The starting design was a nanobody set against an EthD domain-containing protein from Sphingomonas, with its framework lying across a largely helical stretch of the target and CDR3 reaching into a neighbouring nonpolar patch.

Target sequence: MIVSVLYPNHDGAKFDASYYKAKHAELAKEIWQPERVELIEGQAPGGGAAPFALIAHFHFASPESMGQAMANPRIGELQADVPNFTDITPTIMVGRAL

Starting binder sequence: QVQLQESGGGLVQPGGSLRLSCAASGRLTDDDAVSWFRQAPGKEREFVAVAFWGGGVPFYADSVQGRFTVSRDDAKNTVYLQMNSLKPEDTAVYYCAIQDLDWSTPTGPYWGQGTQVTVSA

Predicted complex (target, then binder):
Amino acid sequence: MIVSVLYPNHDGAKFDASYYKAKHAELAKEIWQPERVELIEGQAPGGGAAPFALIAHFHFASPESMGQAMANPRIGELQADVPNFTDITPTIMVGRAL
Amino acid sequence: QVQLQESGGGLVQPGGSLRLSCAASGRLTDDDAVSWFRQAPGKEREFVAVAFWGGGVPFYADSVQGRFTVSRDDAKNTVYLQMNSLKPEDTAVYYCAIQDLDWSTPTGPYWGQGTQVTVSA
Repeated sequence: MIVSVLYPNHDGAKFDASYYKAKHAELAKEIWQPERVELIEGQAPGGGAAPFALIAHFHFASPESMGQAMANPRIGELQADVPNFTDITPTIMVGRAL
Repeated sequence: QVQLQESGGGLVQPGGSLRLSCAASGRLTDDDAVSWFRQAPGKEREFVAVAFWGGGVPFYADSVQGRFTVSRDDAKNTVYLQMNSLKPEDTAVYYCAIQDLDWSTPTGPYWGQGTQVTVSA
């Protein structure tokens, strides 16, 4: 089971990937206890803005662990931390690996 | 603030059925996820199922897959957990919770008070 956090890019968007990796992702690991995390910093092949500034995939071993993460009472800490690294509103996607 | 009230718990024999209700006091939106959790005595609260108010495919804990079904009633602002083929291991207090998946507004999760389910011969 995968929870994907996507940061859609736009002109003038700000995204601090160093902060995300060092602080926000570590907070998310603490709160969500994922089995694995993938952090993908976006880049357009032609050098312009990528469609997403960052994509994070949080892998969970089971529907149980994903459900507990999605309902964790500490999610407010993650939401409150977002302005510390970006002005982008994240989009959340829930999925399965095929 | 959304308030939740669970109901429908009770005593049932193994193999029996119950339907739990989770009534929300505020309007649910297409971005809300409504989850069921349970807590047996001396155990941690564990995930049971999640329903997406926007109509997405529900997810279930492996231990209840095929036995439990989530559904919703938009008019009553209510989510249901249909529990079939109940086992003694399903004995717990059942809670519902709402999580807003759209982080443009800071929210919960919000929890209900719980309803007791007891499966006993």

Numbering here is sequential along each chain, not by an antibody scheme. The binder's framework residues Phe37, Phe47 and Trp111 covered the target between Pro63 and Ala71, while Phe59 of CDR2 met target Met1, Met66, Val94 and Arg96. In CDR3, Trp103 lay among target Trp32, Ile75, Leu78, Gln79, Val82, Pro90 and Ile92. All structures and binding outcomes described here were computed, and none was measured.

The first round made the CDR3 mutation Asp100→Ser, and the variant was predicted to bind better. The aspartate had only grazed target Gln79, and the serine made no lasting contact, so the contacts did not explain the gain. Shedding a charge with no evident partner may have helped. The variant became the incumbent, the best design so far and the base for further mutations.

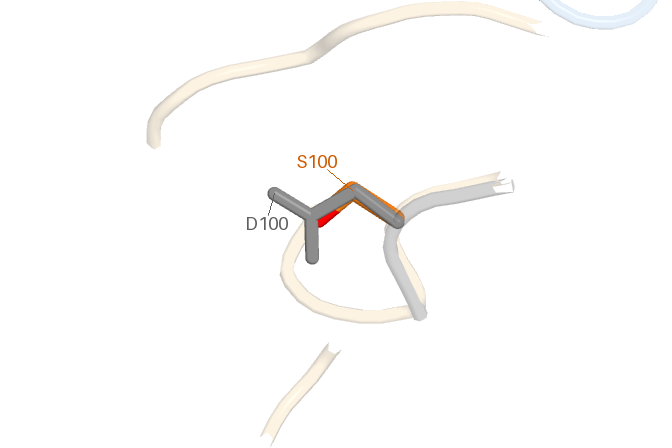
Asp100→Ser, with the old side chain gray and the new one orange; target residues, blue in close-ups, are too distant to appear here. Here and below, any dashes link polar atoms that lie close in one sampled model; a bond that most other predictions lack is treated as absent in the text.

Round two paired Leu101→Phe with Pro109→Arg in CDR3, and predicted binding worsened. Position 101 traded target Ile92 for Met70. Arg109 kept the proline's contact with target Ala71, hydrogen-bonded to its backbone and reached Pro73. Elsewhere, however, binder Arg45 lost its backbone hydrogen bond to target Gln68, suggesting that the bulkier pair disturbed the wider fit.

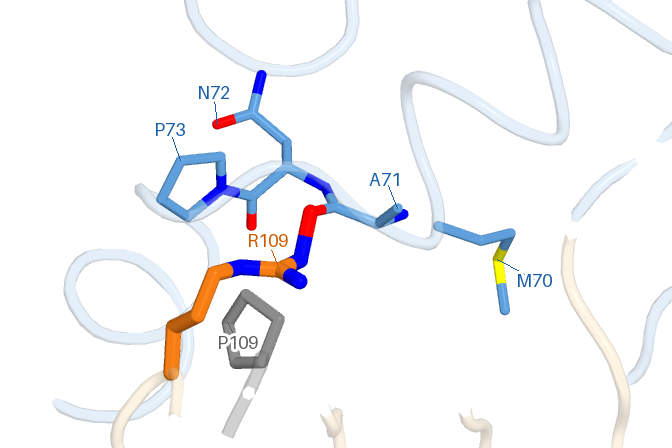
Pro109→Arg beside target Met70, Ala71, Asn72 and Pro73.

Ser104→Asp, tried alone in CDR3, was also predicted to bind worse. The serine had brushed target Thr89. The variant could not be placed reliably on the target, which left the cause unclear.

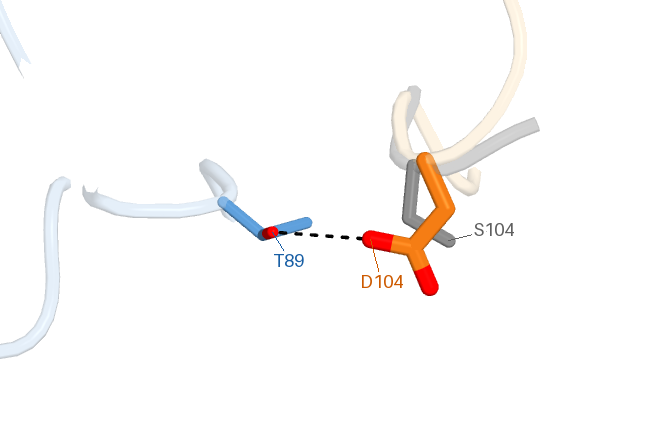
Ser104→Asp near target Thr89.

Round four combined Phe52→Ile in CDR2 with Pro109→Ile, giving better predicted binding and a new incumbent. Phe52 had scarcely reached target Met70, whereas Ile52 rested against Val94; Ile109 preserved the contact with target Ala71. Hydrogen bonds also appeared from the backbone of binder Pro58 to target Arg96, and from binder Gln99 to the backbone of target Met70. Branched aliphatic side chains plausibly suited these nonpolar surfaces, though neither mutation could be credited alone.

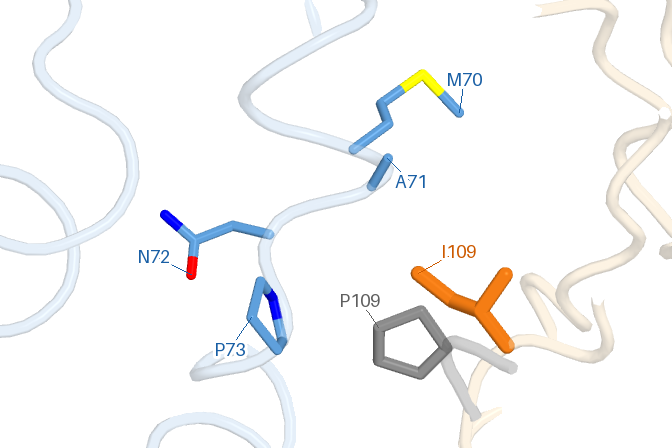
Pro109→Ile alongside the target segment from Met70 to Pro73.

With Gly56→Arg in CDR2, the design was predicted to bind far better, and the mutation was kept. Neither residue touched the target steadily, but the whole binder shifted. Its Phe47 moved from target Pro63 and Glu64 to Gln68 and Ala71, and its Phe37 gained target Pro73. The effect therefore seemed indirect, perhaps because replacing a flexible glycine changed the loop's preferred shape.

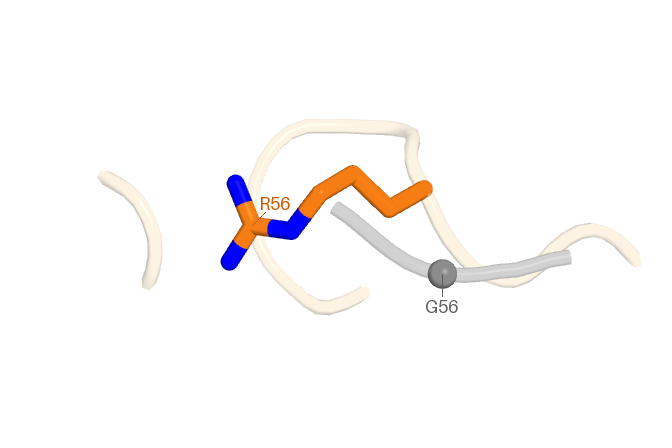
Gly56→Arg, with the old binder superimposed on the new pose and no target residue near enough to draw.

Round six introduced Ala33→Glu in CDR1 together with Ile52→Leu and Leu101→Arg. Predicted binding was far worse. In the incumbent, Ala33 and Ile52 had sat at the edge of target Met70, and Leu101 had leaned on target Ile75. No dependable pose emerged for the variant, but two new charges facing such nonpolar residues were a likely burden.

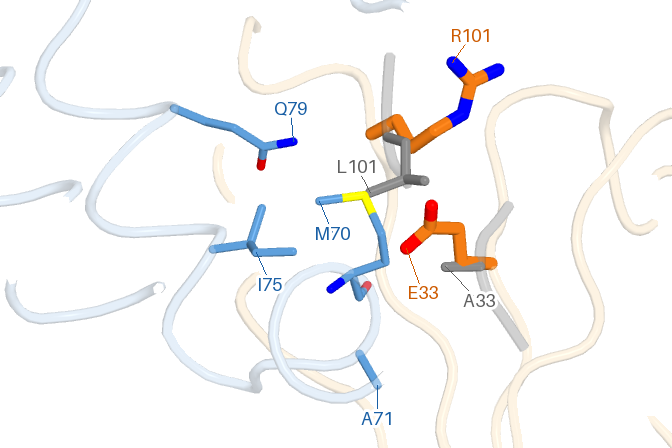
Leu101→Arg and Ala33→Glu, overlaid on the earlier pose, with target Met70, Ala71, Ile75 and Gln79.

Next came Ala33→Met with the reversion Ser100→Asp, a pair predicted to bind far worse. Met33 did settle against target Met70. Ser100, however, had by now acquired a backbone hydrogen bond to target Gln79, which Asp100 reduced to a faint contact, and binder Gln99 lost its bond to the backbone of target Ala71. This agreed with the earlier preference for serine, although crowding by the methionine may have contributed.

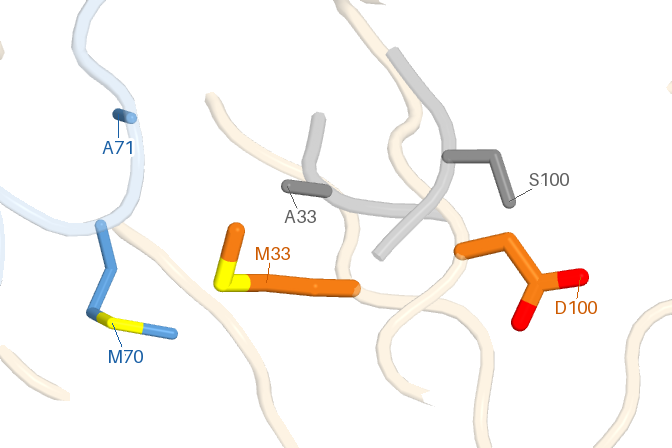
Ala33→Met and Ser100→Asp, shown with target Met70 and Ala71.

Round eight made three CDR3 mutations, Trp103→Phe, Pro106→Lys and Ile109→Phe, and left predicted binding about the same. Phe103 lost target Trp32 and Val82 but gained Ile75 and held the rest of the patch. Lys106 extended from target Gln79 to Gly76 and Ala80, while Phe109 stayed on target Pro73. A smaller aromatic ring at 103 thus appeared tolerable in this company. The incumbent was retained.

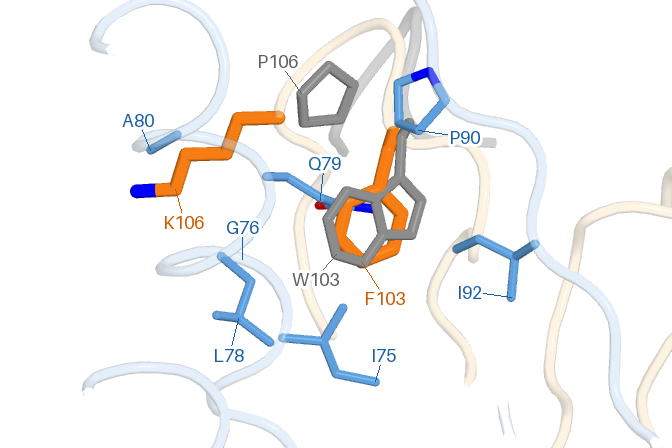
Trp103→Phe and Pro106→Lys among target Ile75, Gly76, Leu78, Gln79, Ala80, Pro90 and Ile92.

The combination of Phe59→Ile, Gln99→Ile and Trp103→Gln was predicted to bind far worse. Ile59 no longer reached target Met1, and Ile99 could not reproduce the glutamine's hydrogen bonds to the backbone of target Ala71 and Asn72. Gln103 gave up target Trp32, Leu78 and Ile92, as might be expected when a small polar amide replaces a broad ring. Any of these losses could have mattered.

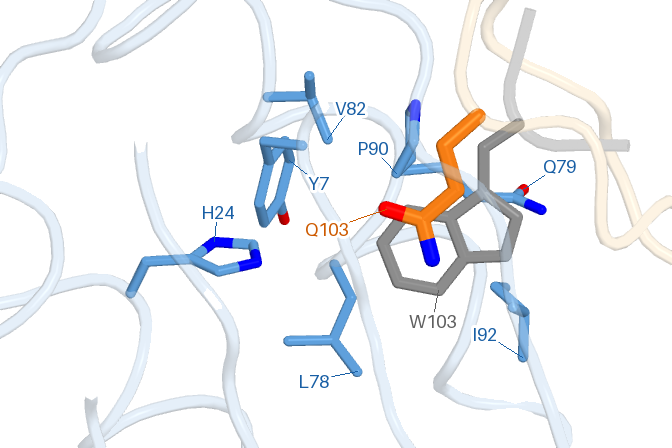
Trp103→Gln amid target residues including Leu78, Gln79, Val82, Pro90 and Ile92.

Round ten brought Val50→Asp in CDR2 together with Leu101→Gln and Ile109→Val, and the prediction was again far worse. Val50 had covered target Gly67 and Ala71, while Leu101 and Ile109 had met target Ile75 and Pro73, respectively. The variant's placement was too uncertain to read. A carboxylate at 50 would probably have had to shed water with no compensating partner.

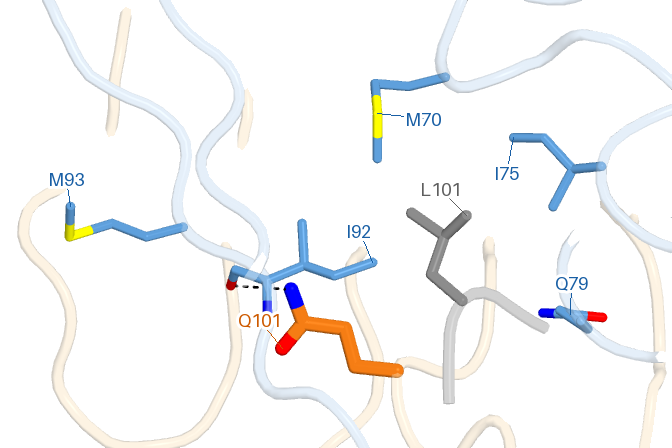
Leu101→Gln with target Met70, Ile75, Gln79, Ile92 and Met93.

Gln99→Val was then made alone, and predicted binding became far worse. Valine still touched target Ile75, but the hydrogen bonds to the backbone of Ala71 and Asn72 vanished, and binder Phe37 slipped off target Pro73. The glutamine's amide apparently served as an anchor where the target helix ended and left backbone groups free, a role that a hydrocarbon could not fill.

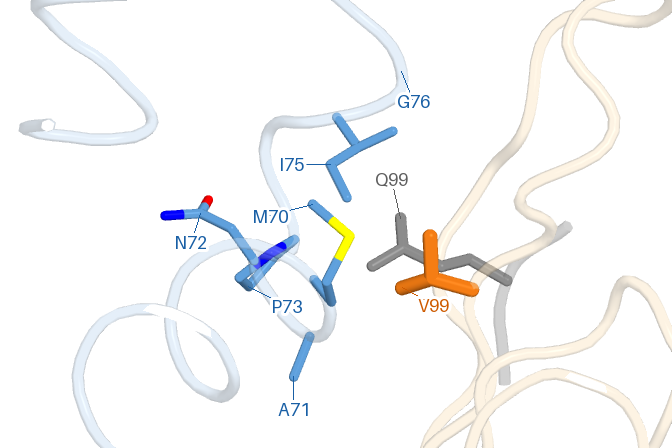
Gln99→Val facing target Met70 through Pro73, Ile75 and Gly76.

In round twelve, Ser35→Glu in CDR1 and Phe59→Tyr gave a design predicted to bind far worse. Ser35 had just reached target Ala71, whereas Glu35 pressed on Gly67. Tyr59 left target Pro63, Met66 and Gly67 for Val94, Gly95 and Arg96. The framework returned to the contacts it had made before Arg56 arrived, which may have undone that advantage.

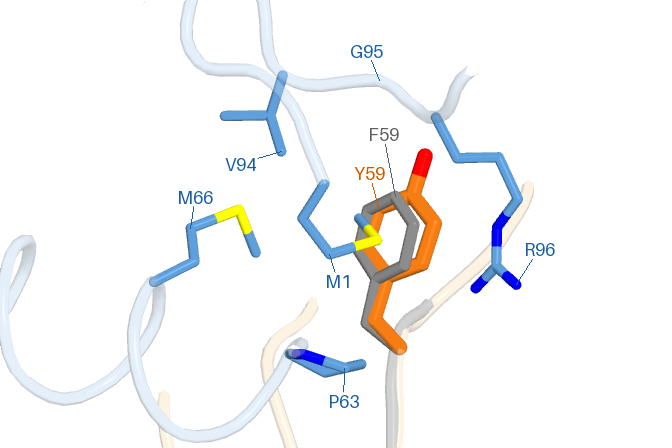
Phe59→Tyr, with the old binder superimposed on the new pose, near target Met1, Pro63, Met66 and Val94 through Arg96.

Round thirteen joined Phe59→Met to the CDR3 mutations Ser104→Asp and Thr105→Arg. This variant was predicted to bind better and became the incumbent. The flexible Met59 released target Met1 and Pro63, kept Met66 and Gly67, and added Met70. Asp104 turned a glancing contact with target Thr89 into a hydrogen bond, while Arg105, like the threonine, found no regular partner. Since Ser104→Asp alone had hurt an earlier design, either its value depended on context or its companions outweighed it.

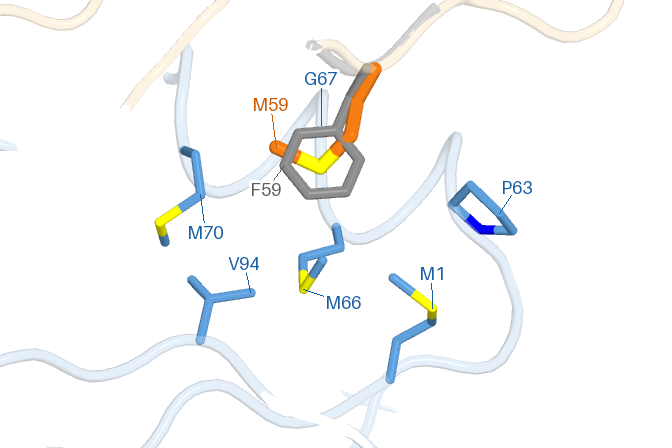
Phe59→Met among target Met1, Pro63, Met66, Gly67, Met70 and Val94.

Ser35→Gly with Ile52→Lys led to far worse predicted binding. Ser35 had been marginal to target Ala71, but Ile52 now lay against target Met70. The variant yielded no trustworthy pose; a charge beside that methionine and a backbone loosened by glycine were both possible causes.

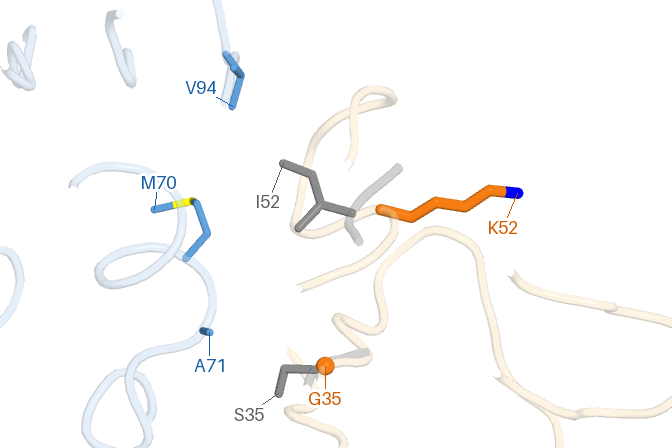
Ile52→Lys and Ser35→Gly, overlaid on the earlier pose, with target Met70, Ala71 and Val94.

The single mutation Val50→Leu was predicted to bind worse. Leucine kept target Ala71 but exchanged Gly67 for Met70, while binder Met59 lost target Met70 and binder Phe37 lost target Pro73. Glycine and alanine let a helix approach its partner closely, so even one extra carbon may have been too much.

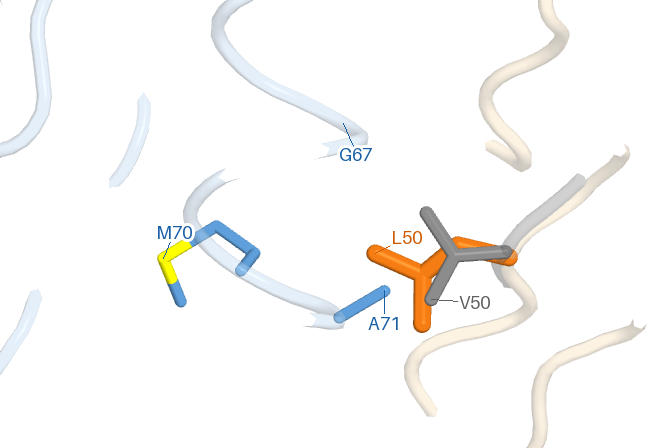
Val50→Leu opposite target Gly67, Met70 and Ala71.

Round sixteen combined Ser35→Met with Asp102→Asn and Thr107→Ser in CDR3, and the variant was predicted to bind far worse. Asn102 remained peripheral, and Ser107 gained a hydrogen bond to target Gln79. Met35, however, reached target Met70, binder Ile52 moved from there to target Val94, and binder Gln99 lost its bond to target Ala71. The long side chain may have displaced better-placed neighbours.

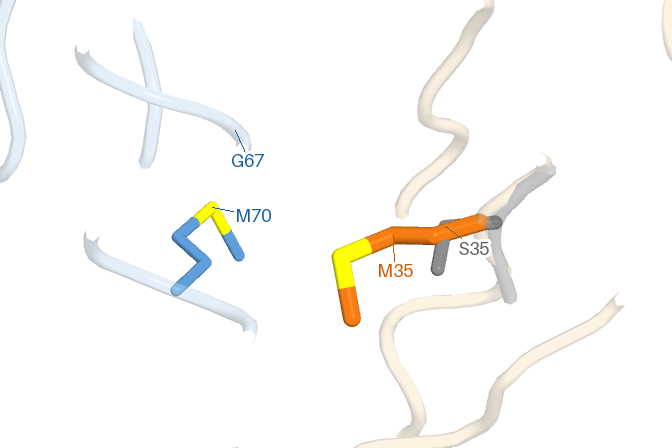
Ser35→Met, with the old binder superimposed on the new pose, near target Gly67 and Met70.

The best design overall was the incumbent from round thirteen, carrying Phe52→Ile, Gly56→Arg, Phe59→Met, Asp100→Ser, Ser104→Asp, Thr105→Arg and Pro109→Ile. It was predicted to bind far better than the starting design, and its interface was modelled with confidence.

Final binder sequence: QVQLQESGGGLVQPGGSLRLSCAASGRLTDDDAVSWFRQAPGKEREFVAVAIWGGRVPMYADSVQGRFTVSRDDAKNTVYLQMNSLKPEDTAVYYCAIQSLDWDRPTGIYWGQGTQVTVSA

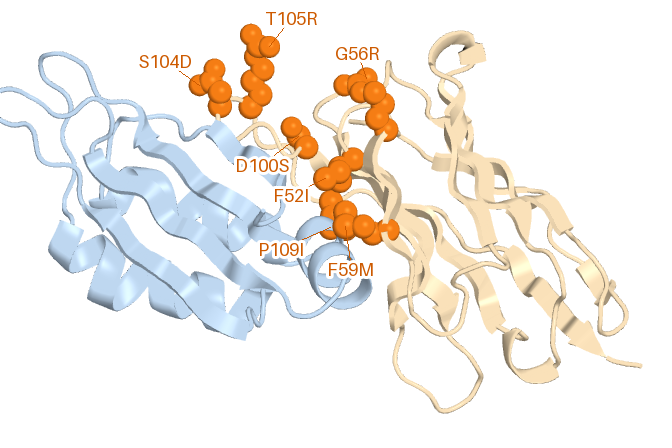
The whole final complex, with the target pale blue, the binder pale orange and the side chains that differ from the start as orange spheres.

Taken together, the predictions favored a close, nonpolar cover over the target from Met66 to Ile75. The binder supplied it with framework aromatics at 37, 47 and 111, a compact valine at 50, and hydrophobic side chains at 52, 59, 101 and 109. An aromatic ring at 103 suited the patch around target Pro90 and Ile92. Among the binder's polar residues, Gln99 had the clearest support as an anchor to the target backbone, with Ser100 and Asp104 adding bonds to target Gln79 and Thr89. Arg56 was strongly favored despite making no steady contact.

The predictions disfavored a hydrocarbon at 99 and extra bulk at 50. They also went against designs that put charges at 33, 50, 52 or 101 or replaced Ser35, though those changes were only seen in combinations. A new contact generally did not pay when it came at the cost of Gln99's hydrogen bonds or the fit around target Met70 and Ala71.